Target, a DUF995 domain-containing protein from Paracoccaceae: MRNFLLFLCLLVQPAWAQDKPISPAEFEALVMGRTLMYSSASGEYGAEEYLEDRRVRWSYLDGECTDGRWFDADDQVCFVYDGIDVPQCWKFYLRNDKLMARFENNPTSAELYETRRRDQPLFCYGPEIGV

Starting design, an 87-residue minibinder: QVTPAEEREGFYEFRRLIRNLMREHPDRLRPVYQRNIIIDRDRIVDVAVAVLEALGVDVDELREALEAAESFSEKYRIYEEVVEAQQ

A model of the two together, with the target as the first chain:
């Protein structure tokens, strides 16, 4: 038993150091008060501003913003936006200190990657601003 | 020739039309919305076809027409014409 315990201490690395999703609480701590640019494999996709009380503002970088909120459900970050009362739930990962979001209902085909992080509000008039 | 700015605006118009359909038919399009939450350049034709198919539209020729279109502005116009025909 004593050698087994030493072996376990030497072999056990914190699971959070592996490619595993961050919790919604960890996500909240990372994003609060920030605006994150996300890309898909085909390029810039959108930007999200994270506000108090789990409110969000999203832009597809097309000159409009949509208000919404997120909530914790089944250890996922779930988003609901004005106009469509249907949640979209994501698992978030840290890859090289940047967020990666994977859509859990169809995870093999749906990933977004953080490409920029700012402490400034989302600017809703401006594909030109969303460089 | 289509400039990058024109191509980007055509893509935005096409995606906006798709999003508007999802807002108009939230219960019927819930499964499409939940499976297709990323509407980027690589996915937009597939999503567009899935939306109209879920609304009961015959889409057999629509995909070919959208894929053959040379620009997103042309894809938008093709799709808008089909949408308007359902009104």
């Amino acid at each position: 038993m004593r050698n087994f315990l030493l072996f376990l201490c030497l072999l056990v690395q914190p699971a959070w150091a592996q490619d595993k999703p961050i919790s919604p609480a960890e996500f909240e701590a990372l994003v609060m008060g920030r605006t994150l640019m996300y890309s898909s494999a085909s390029g810039e996709y959108g930007a999200e501003e994270y506000l108090e009380d789990r409110r969000v503002r999203w832009s597809y970088l097309d000159g409009e913003c949509t208000d919404g909120r997120w909530f914790d459900a089944d250890d996922q970050v779930c988003f609901v936006y004005d106009g469509i009362d249907v949640p979209q739930c994501w698992k978030f990962y840290l890859r090289n200190d940047k967020l990666m979001a994977r859509f859990e209902n169809n995870p093999t085909s749906a990933e977004l990657y953080e490409t920029r992080r700012r402490d400034q509000p989302l600017f809703c008039y401006g594909p030109e601003i969303g460089v | 020739q289509v400039t990058p700015a024109e191509e980007r605006e055509g893509f935005y118009e096409f995606r906006r039309l798709i999003r508007n359909l999802m807002r108009e038919h939230p219960d019927r399009l819930r499964p499409v919305y939940q499976r297709n939450i990323i509407i980027d350049r690589d996915r937009i034709v597939d999503v567009a076809v899935a939306v109209l198919e879920a609304l009961g539209v015959d889409v057999d020729e629509l995909r070919e027409a959208l894929e053959a279109a040379e620009s997103f502005s042309e894809k938008y116009r093709i799709y808008e014409e089909v949408v308007e025909a359902q009104q």

The site on the target combined strand residues, including Tyr45, Gln88, Trp90 and Leu112, with several loops. The binder's first helix lay against the target loops bearing Tyr60 to Glu64 and Ile84 to Val86. The binder loop that followed, Ile37 to Asp40, ran along target Tyr45 and reached target Trp90, Phe103, Ser40 and Ser42. All structures and binding outcomes described here came from computation, and none was measured. Each design was a mutation of the template, meaning the best design up to that point.

Mutating proline 26 to glutamine, in the binder's first helix, made predicted binding stronger. The proline had no persistent contact with the target, whereas the glutamine hydrogen-bonded to the backbone of target Gly83 and Asp85. Its longer, polar side chain probably helped by reaching backbone groups with which proline could not pair. This design became the template.

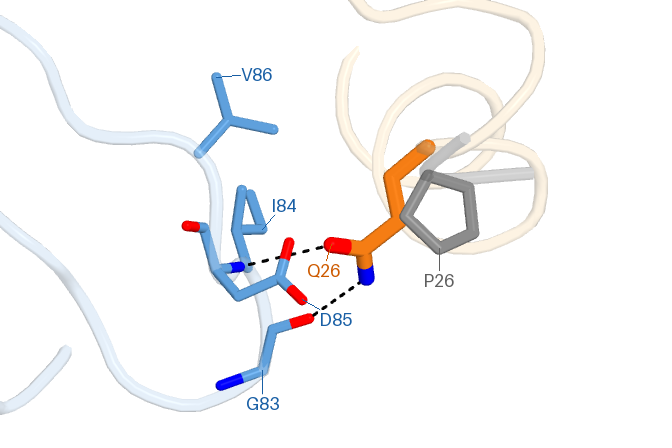
Proline 26 (gray) to glutamine (orange), with target Gly83, Ile84, Asp85 and Val86 in blue. Dashes in these pictures mark polar contacts in a single prediction; the discussion ignores those that don't recur across predictions.

Arginine 8 to methionine, early in the same helix, left predicted binding about the same. The arginine had only grazed target Val131, and the methionine found no lasting partner, so there seemed little to lose or gain. The template kept its arginine.

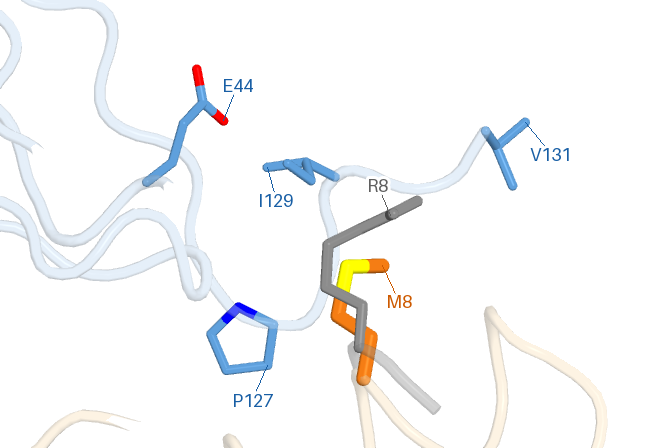
Arginine 8 to methionine, shown with target Glu44, Pro127, Ile129 and Val131.

Predicted binding was much weaker after mutation of isoleucine 38 to phenylalanine in the binder loop. The isoleucine had nestled among target Tyr45, Trp90, Ala110, Glu111 and Leu112; the phenylalanine lost Trp90 and Glu111 and met target Ser40 instead. Binder Ile37 also left target Trp90, and hydrogen bonds rearranged along the interface, with binder Gln26 losing its bond to target Asp85. The rigid ring was probably too large to let the loop settle, and it was not retained.

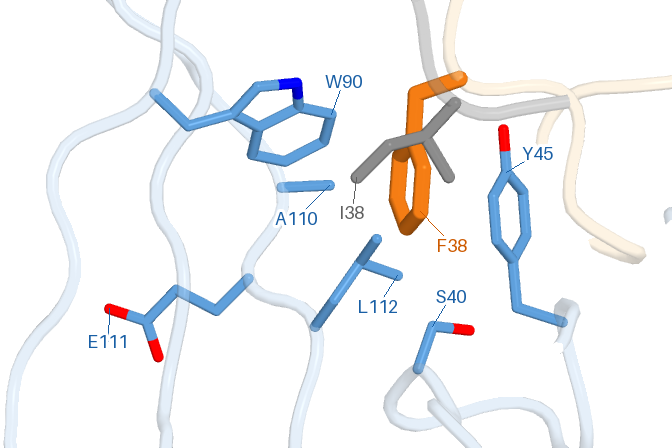
Isoleucine 38 to phenylalanine, among target Ser40, Tyr45, Trp90, Ala110, Glu111 and Leu112.

Changing arginine 30 to glutamine in the first helix had little effect on predicted binding. In the template, the arginine formed a salt bridge with target Asp85 and rested against target Val86. The glutamine kept only the Val86 contact, which binder Gln34 lost. The salt bridge apparently contributed little, and the template stayed as it was.

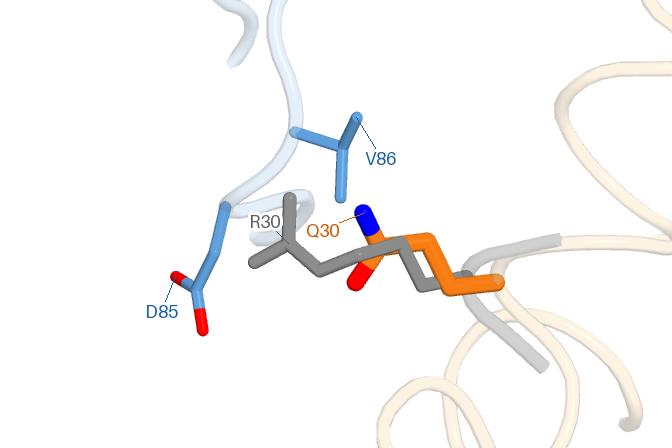
Arginine 30 to glutamine, beside target Asp85 and Val86.

A design carrying isoleucine 39 to valine was predicted to bind about as well as the template and did not replace it. Both residues hydrogen-bonded to target Tyr45 through the binder loop's backbone, an interaction that a slightly shorter side chain would not be expected to disturb.

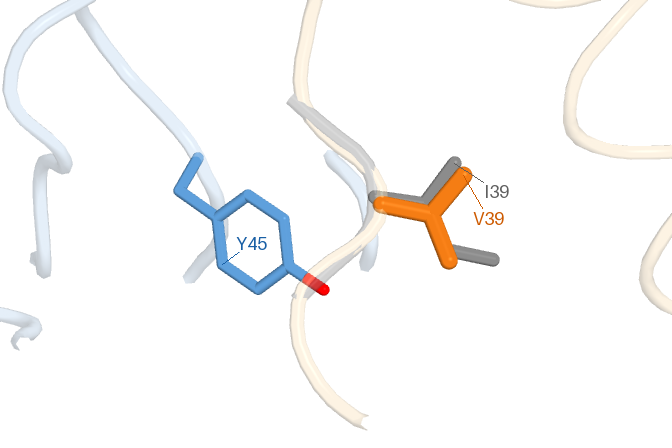
Isoleucine 39 to valine, next to target Tyr45.

Tyrosine 12 to phenylalanine, in the first helix, produced no clear change in predicted binding. Without the hydroxyl, the hydrogen bond to the backbone of target Leu61 disappeared, but the ring still lay against target Leu61 and Asp62. New polar contacts, from binder Arg8 and Arg41 to target Glu44 and from binder Arg15 to target Tyr45, may have offset any loss. The tyrosine was kept.

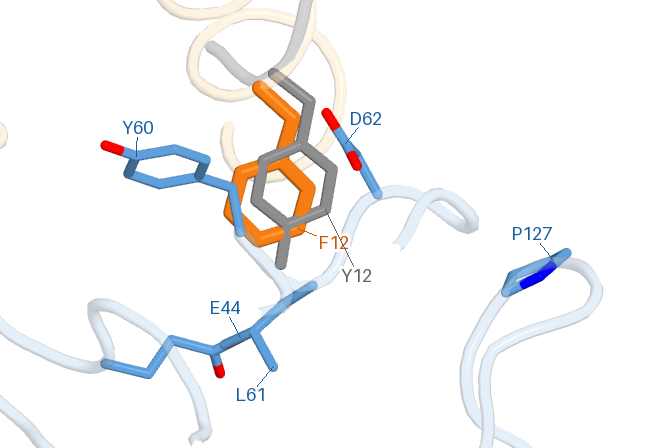
Tyrosine 12 to phenylalanine, with target Glu44, Tyr60, Leu61, Asp62 and Pro127.

With tyrosine 12 mutated to leucine, predicted binding again held level, and the template was unchanged. The leucine touched target Asp62 but gave up both the packing and the hydrogen bond with target Leu61, while binder Arg15 again bonded to the backbone of target Tyr45. Neither the hydroxyl nor the aromatic ring appeared essential here.

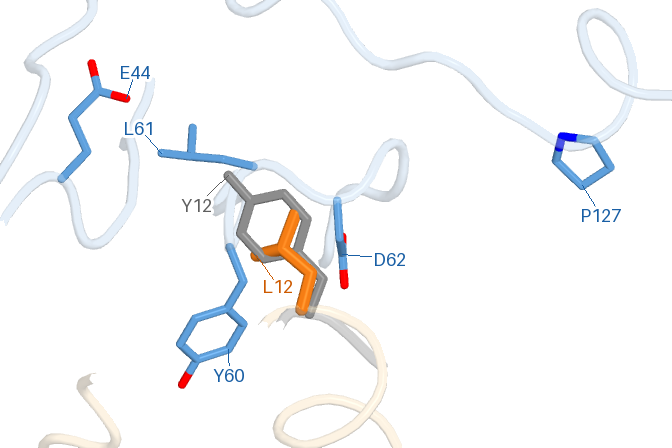
Tyrosine 12 to leucine, with target Glu44, Tyr60, Leu61, Asp62 and Pro127.

Aspartate 40 to serine, in the binder loop, made predicted binding far weaker and was discarded. The aspartate had hydrogen-bonded to target Ser40 and Ser42 while lying against target Ser40 and Tyr45. The serine merely brushed target Ser42, and binder Ile38 lost contact with target Glu111. A carboxylate can accept hydrogen bonds from neighboring hydroxyls simultaneously, and the short, neutral serine probably could not span them.

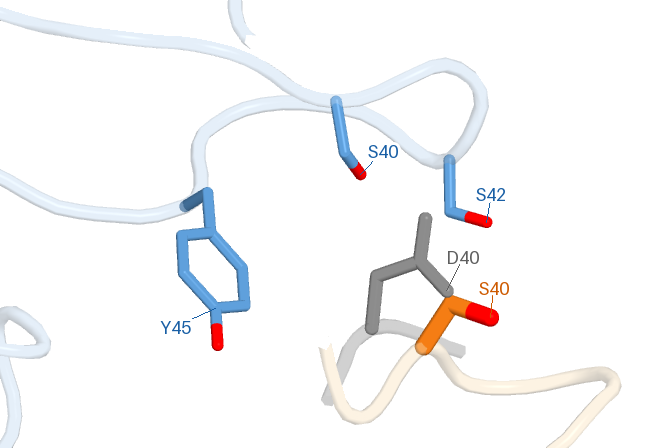
Aspartate 40 to serine, near target Ser40, Ser42 and Tyr45.

Mutation of methionine 22 to tyrosine, in the first helix, gave stronger predicted binding. The methionine had made no consistent contact with the target, and the tyrosine only skimmed target Ile84, so the contacts did not explain the gain. Tyr22 joined Gln26 in the template.

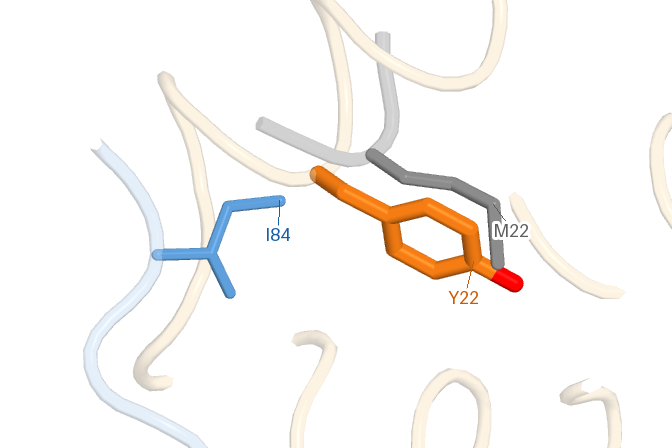
Methionine 22 to tyrosine, shown with target Ile84.

Isoleucine 38 to valine left predicted binding essentially unaltered. The valine no longer reached target Glu111 but preserved the packing against target Tyr45, Trp90, Ala110 and Leu112, and binder Arg43 came to rest on target Ala110. Set beside the phenylalanine design, this suggested that the hydrophobic patch suited a compact, branched side chain. The template retained isoleucine.

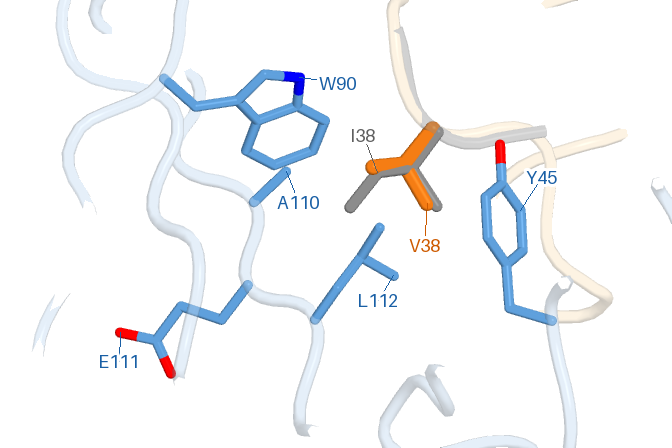
Isoleucine 38 to valine, among target Tyr45, Trp90, Ala110, Glu111 and Leu112.

At the end of the first helix, arginine 35 to leucine made no appreciable difference to predicted binding and was not adopted. The arginine had lightly touched target Phe103, and the leucine made similarly faint contact with target Phe103 and Asn105. It probably buried too little surface for its hydrophobicity to matter.

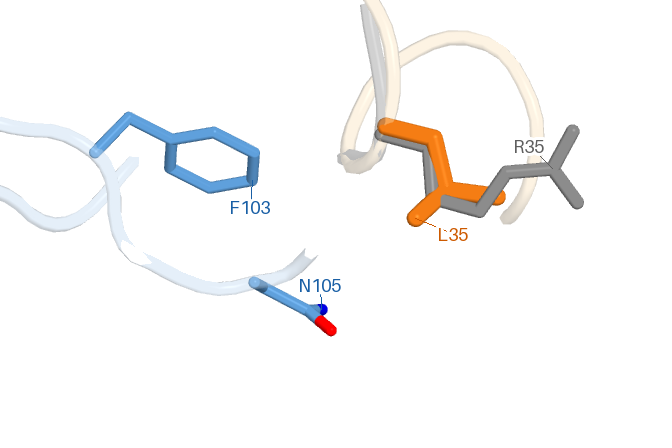
Arginine 35 to leucine, near target Phe103 and Asn105.

Mutating isoleucine 37 to alanine in the binder loop led to stronger predicted binding. The alanine lost contact with target Gln88 but kept its backbone hydrogen bond to target Tyr45 and still sat against target Trp90 and Phe103. Nearby, the backbone of binder Gln34 gained a hydrogen bond to target Asn105, and binder Arg43 met target Ala110. The smaller side chain may have let this segment fit the target more closely. Ala37 was carried into the template.

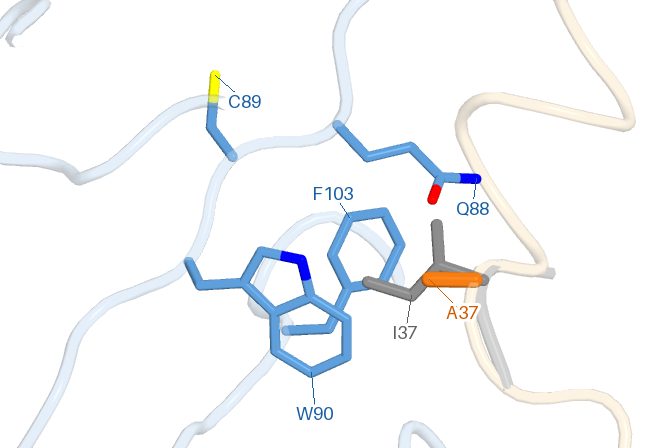
Isoleucine 37 to alanine, with target Gln88, Cys89, Trp90 and Phe103.

Farther along the loop, aspartate 42 to glutamine was neutral for predicted binding. Either side chain made only glancing contact with target Ser42, although binder Asp40 gained packing against that serine in the new design. The charge at this peripheral position seemed unimportant, and the mutation was set aside.

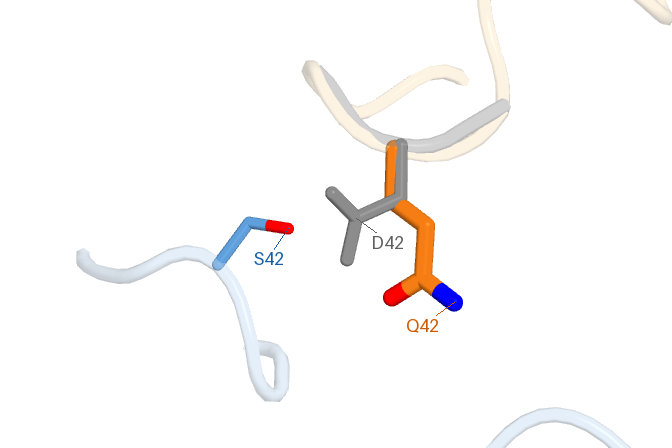
Aspartate 42 to glutamine, beside target Ser42.

When tyrosine 33 was changed to phenylalanine in the first helix, predicted binding stayed close to that of the template. Both rings lay against target Ile84, Val86 and Gln88, and both residues bonded to Gln88 through their backbone, so the hydroxyl appeared dispensable. Binder Ile38 gained contact with target Glu111 as binder Arg43 left target Ala110. The tyrosine remained in the template.

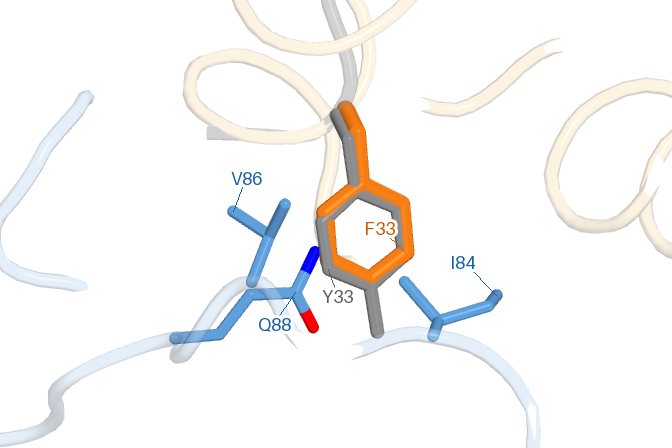
Tyrosine 33 to phenylalanine, with target Ile84, Val86 and Gln88.

Aspartate 40 to tyrosine resulted in much weaker predicted binding and was rejected. The tyrosine kept the packing against target Ser40 and Tyr45, extended it to target Ala110 and Leu112, and bonded to the Ala110 backbone. However, the hydrogen bonds to target Ser40 and Ser42 were gone, and more distant contacts shifted, including loss of the salt bridge from binder Arg16 to target Glu64. Since both a smaller and a larger replacement fared badly, the aspartate's bonds to the target serines probably mattered more than added surface.

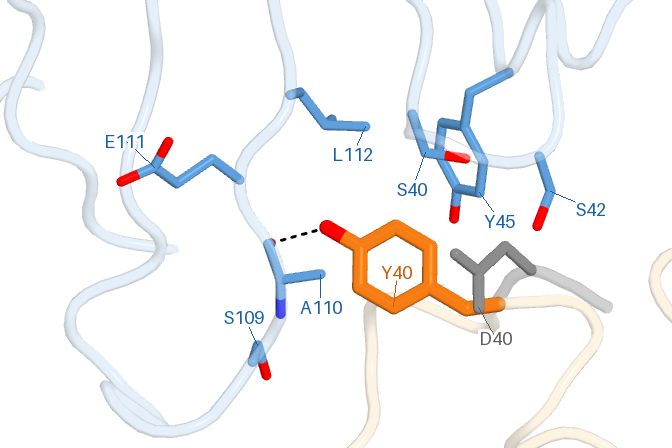
Aspartate 40 to tyrosine, with target residues including Ser40, Ser42, Tyr45, Ala110 and Leu112.

Arginine 35 to lysine left predicted binding much as it was. In this template the binder residue hydrogen-bonded to target Asn106 through its backbone, and lysine preserved both that bond and the positive charge. A new salt bridge from binder Arg19 to target Glu64, and contact between binder Ile38 and target Glu111, brought no evident benefit. The arginine was kept.

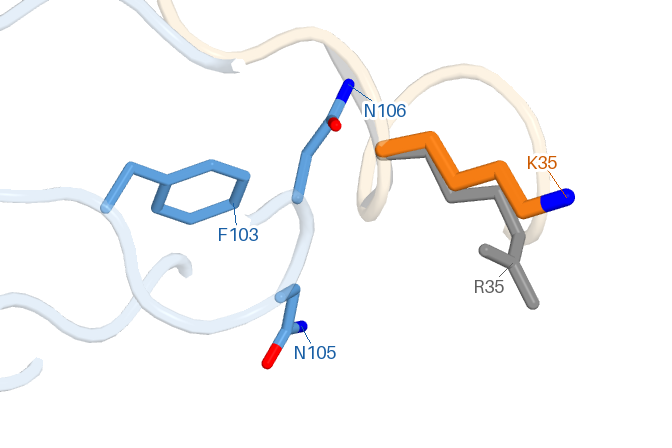
Arginine 35 to lysine, near target Phe103, Asn105 and Asn106.

After mutation of arginine 15 to tyrosine in the first helix, predicted binding was weaker. The arginine had lain against target Tyr60 and bonded to its backbone. The tyrosine still touched and hydrogen-bonded to that residue, but the bond to the backbone was lost. Binder Arg16 also lost its bond to the backbone of target Asp62, and binder Arg19 parted from target Tyr60. The stiffer, uncharged ring may have unsettled the helix against this acidic loop, and it was not adopted.

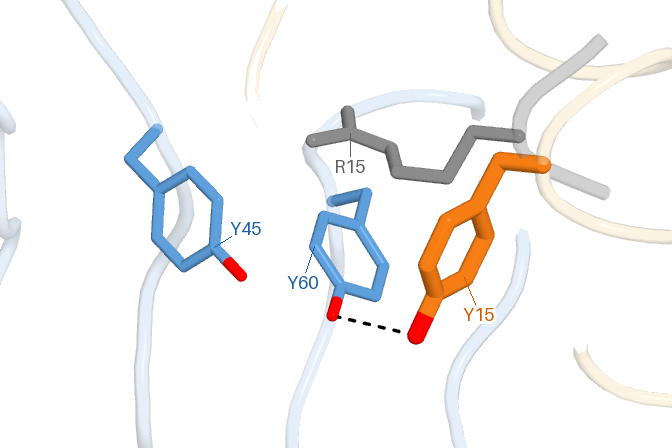
Arginine 15 to tyrosine, with target Tyr45 and Tyr60.

The best design overall combined proline 26 to glutamine, methionine 22 to tyrosine and isoleucine 37 to alanine. Its predicted binding was far stronger than that of the starting design, and its interface was modelled with confidence.

Final design: QVTPAEEREGFYEFRRLIRNLYREHQDRLRPVYQRNAIIDRDRIVDVAVAVLEALGVDVDELREALEAAESFSEKYRIYEEVVEAQQ

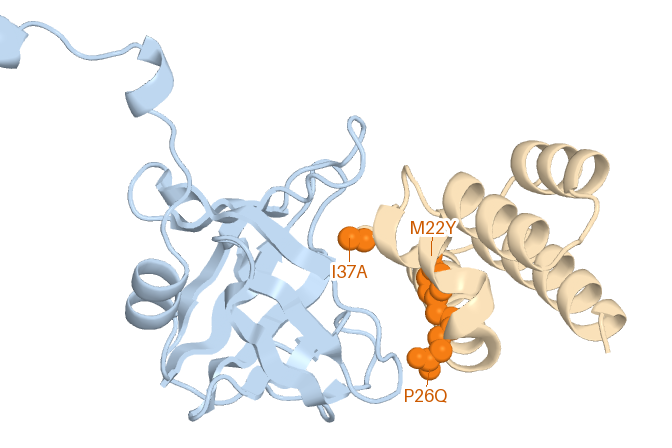
The whole final complex, with the target in pale blue, the binder in pale orange and the side chains that differ from the start as orange spheres.

Taken together, the predictions favored a binder loop that fitted closely along target Tyr45, held by backbone hydrogen bonds from binder positions 37 and 39. Within that loop they favored a small alanine at 37 against target Trp90 and Phe103, isoleucine or valine at 38 on the hydrophobic patch, and aspartate at 40 to bridge target Ser40 and Ser42. On the binder helix, they favored arginine at 15 against target Tyr60, glutamine at 26 to reach the backbone of target Gly83 and Asp85, and tyrosine at 22, for reasons that remained unclear. Either tyrosine or phenylalanine served at binder position 33. Binder Arg16 paired with target Asp62 and Glu64, but was never mutated, so its contribution was untested.

Binder positions 8, 12, 30, 35, 39 and 42 tolerated the mutations tried without improving. The changes to avoid, according to the predictions, were a bulky aromatic ring at binder position 15, 38 or 40, and shortening binder Asp40 to a residue that no longer bonded to the target serines.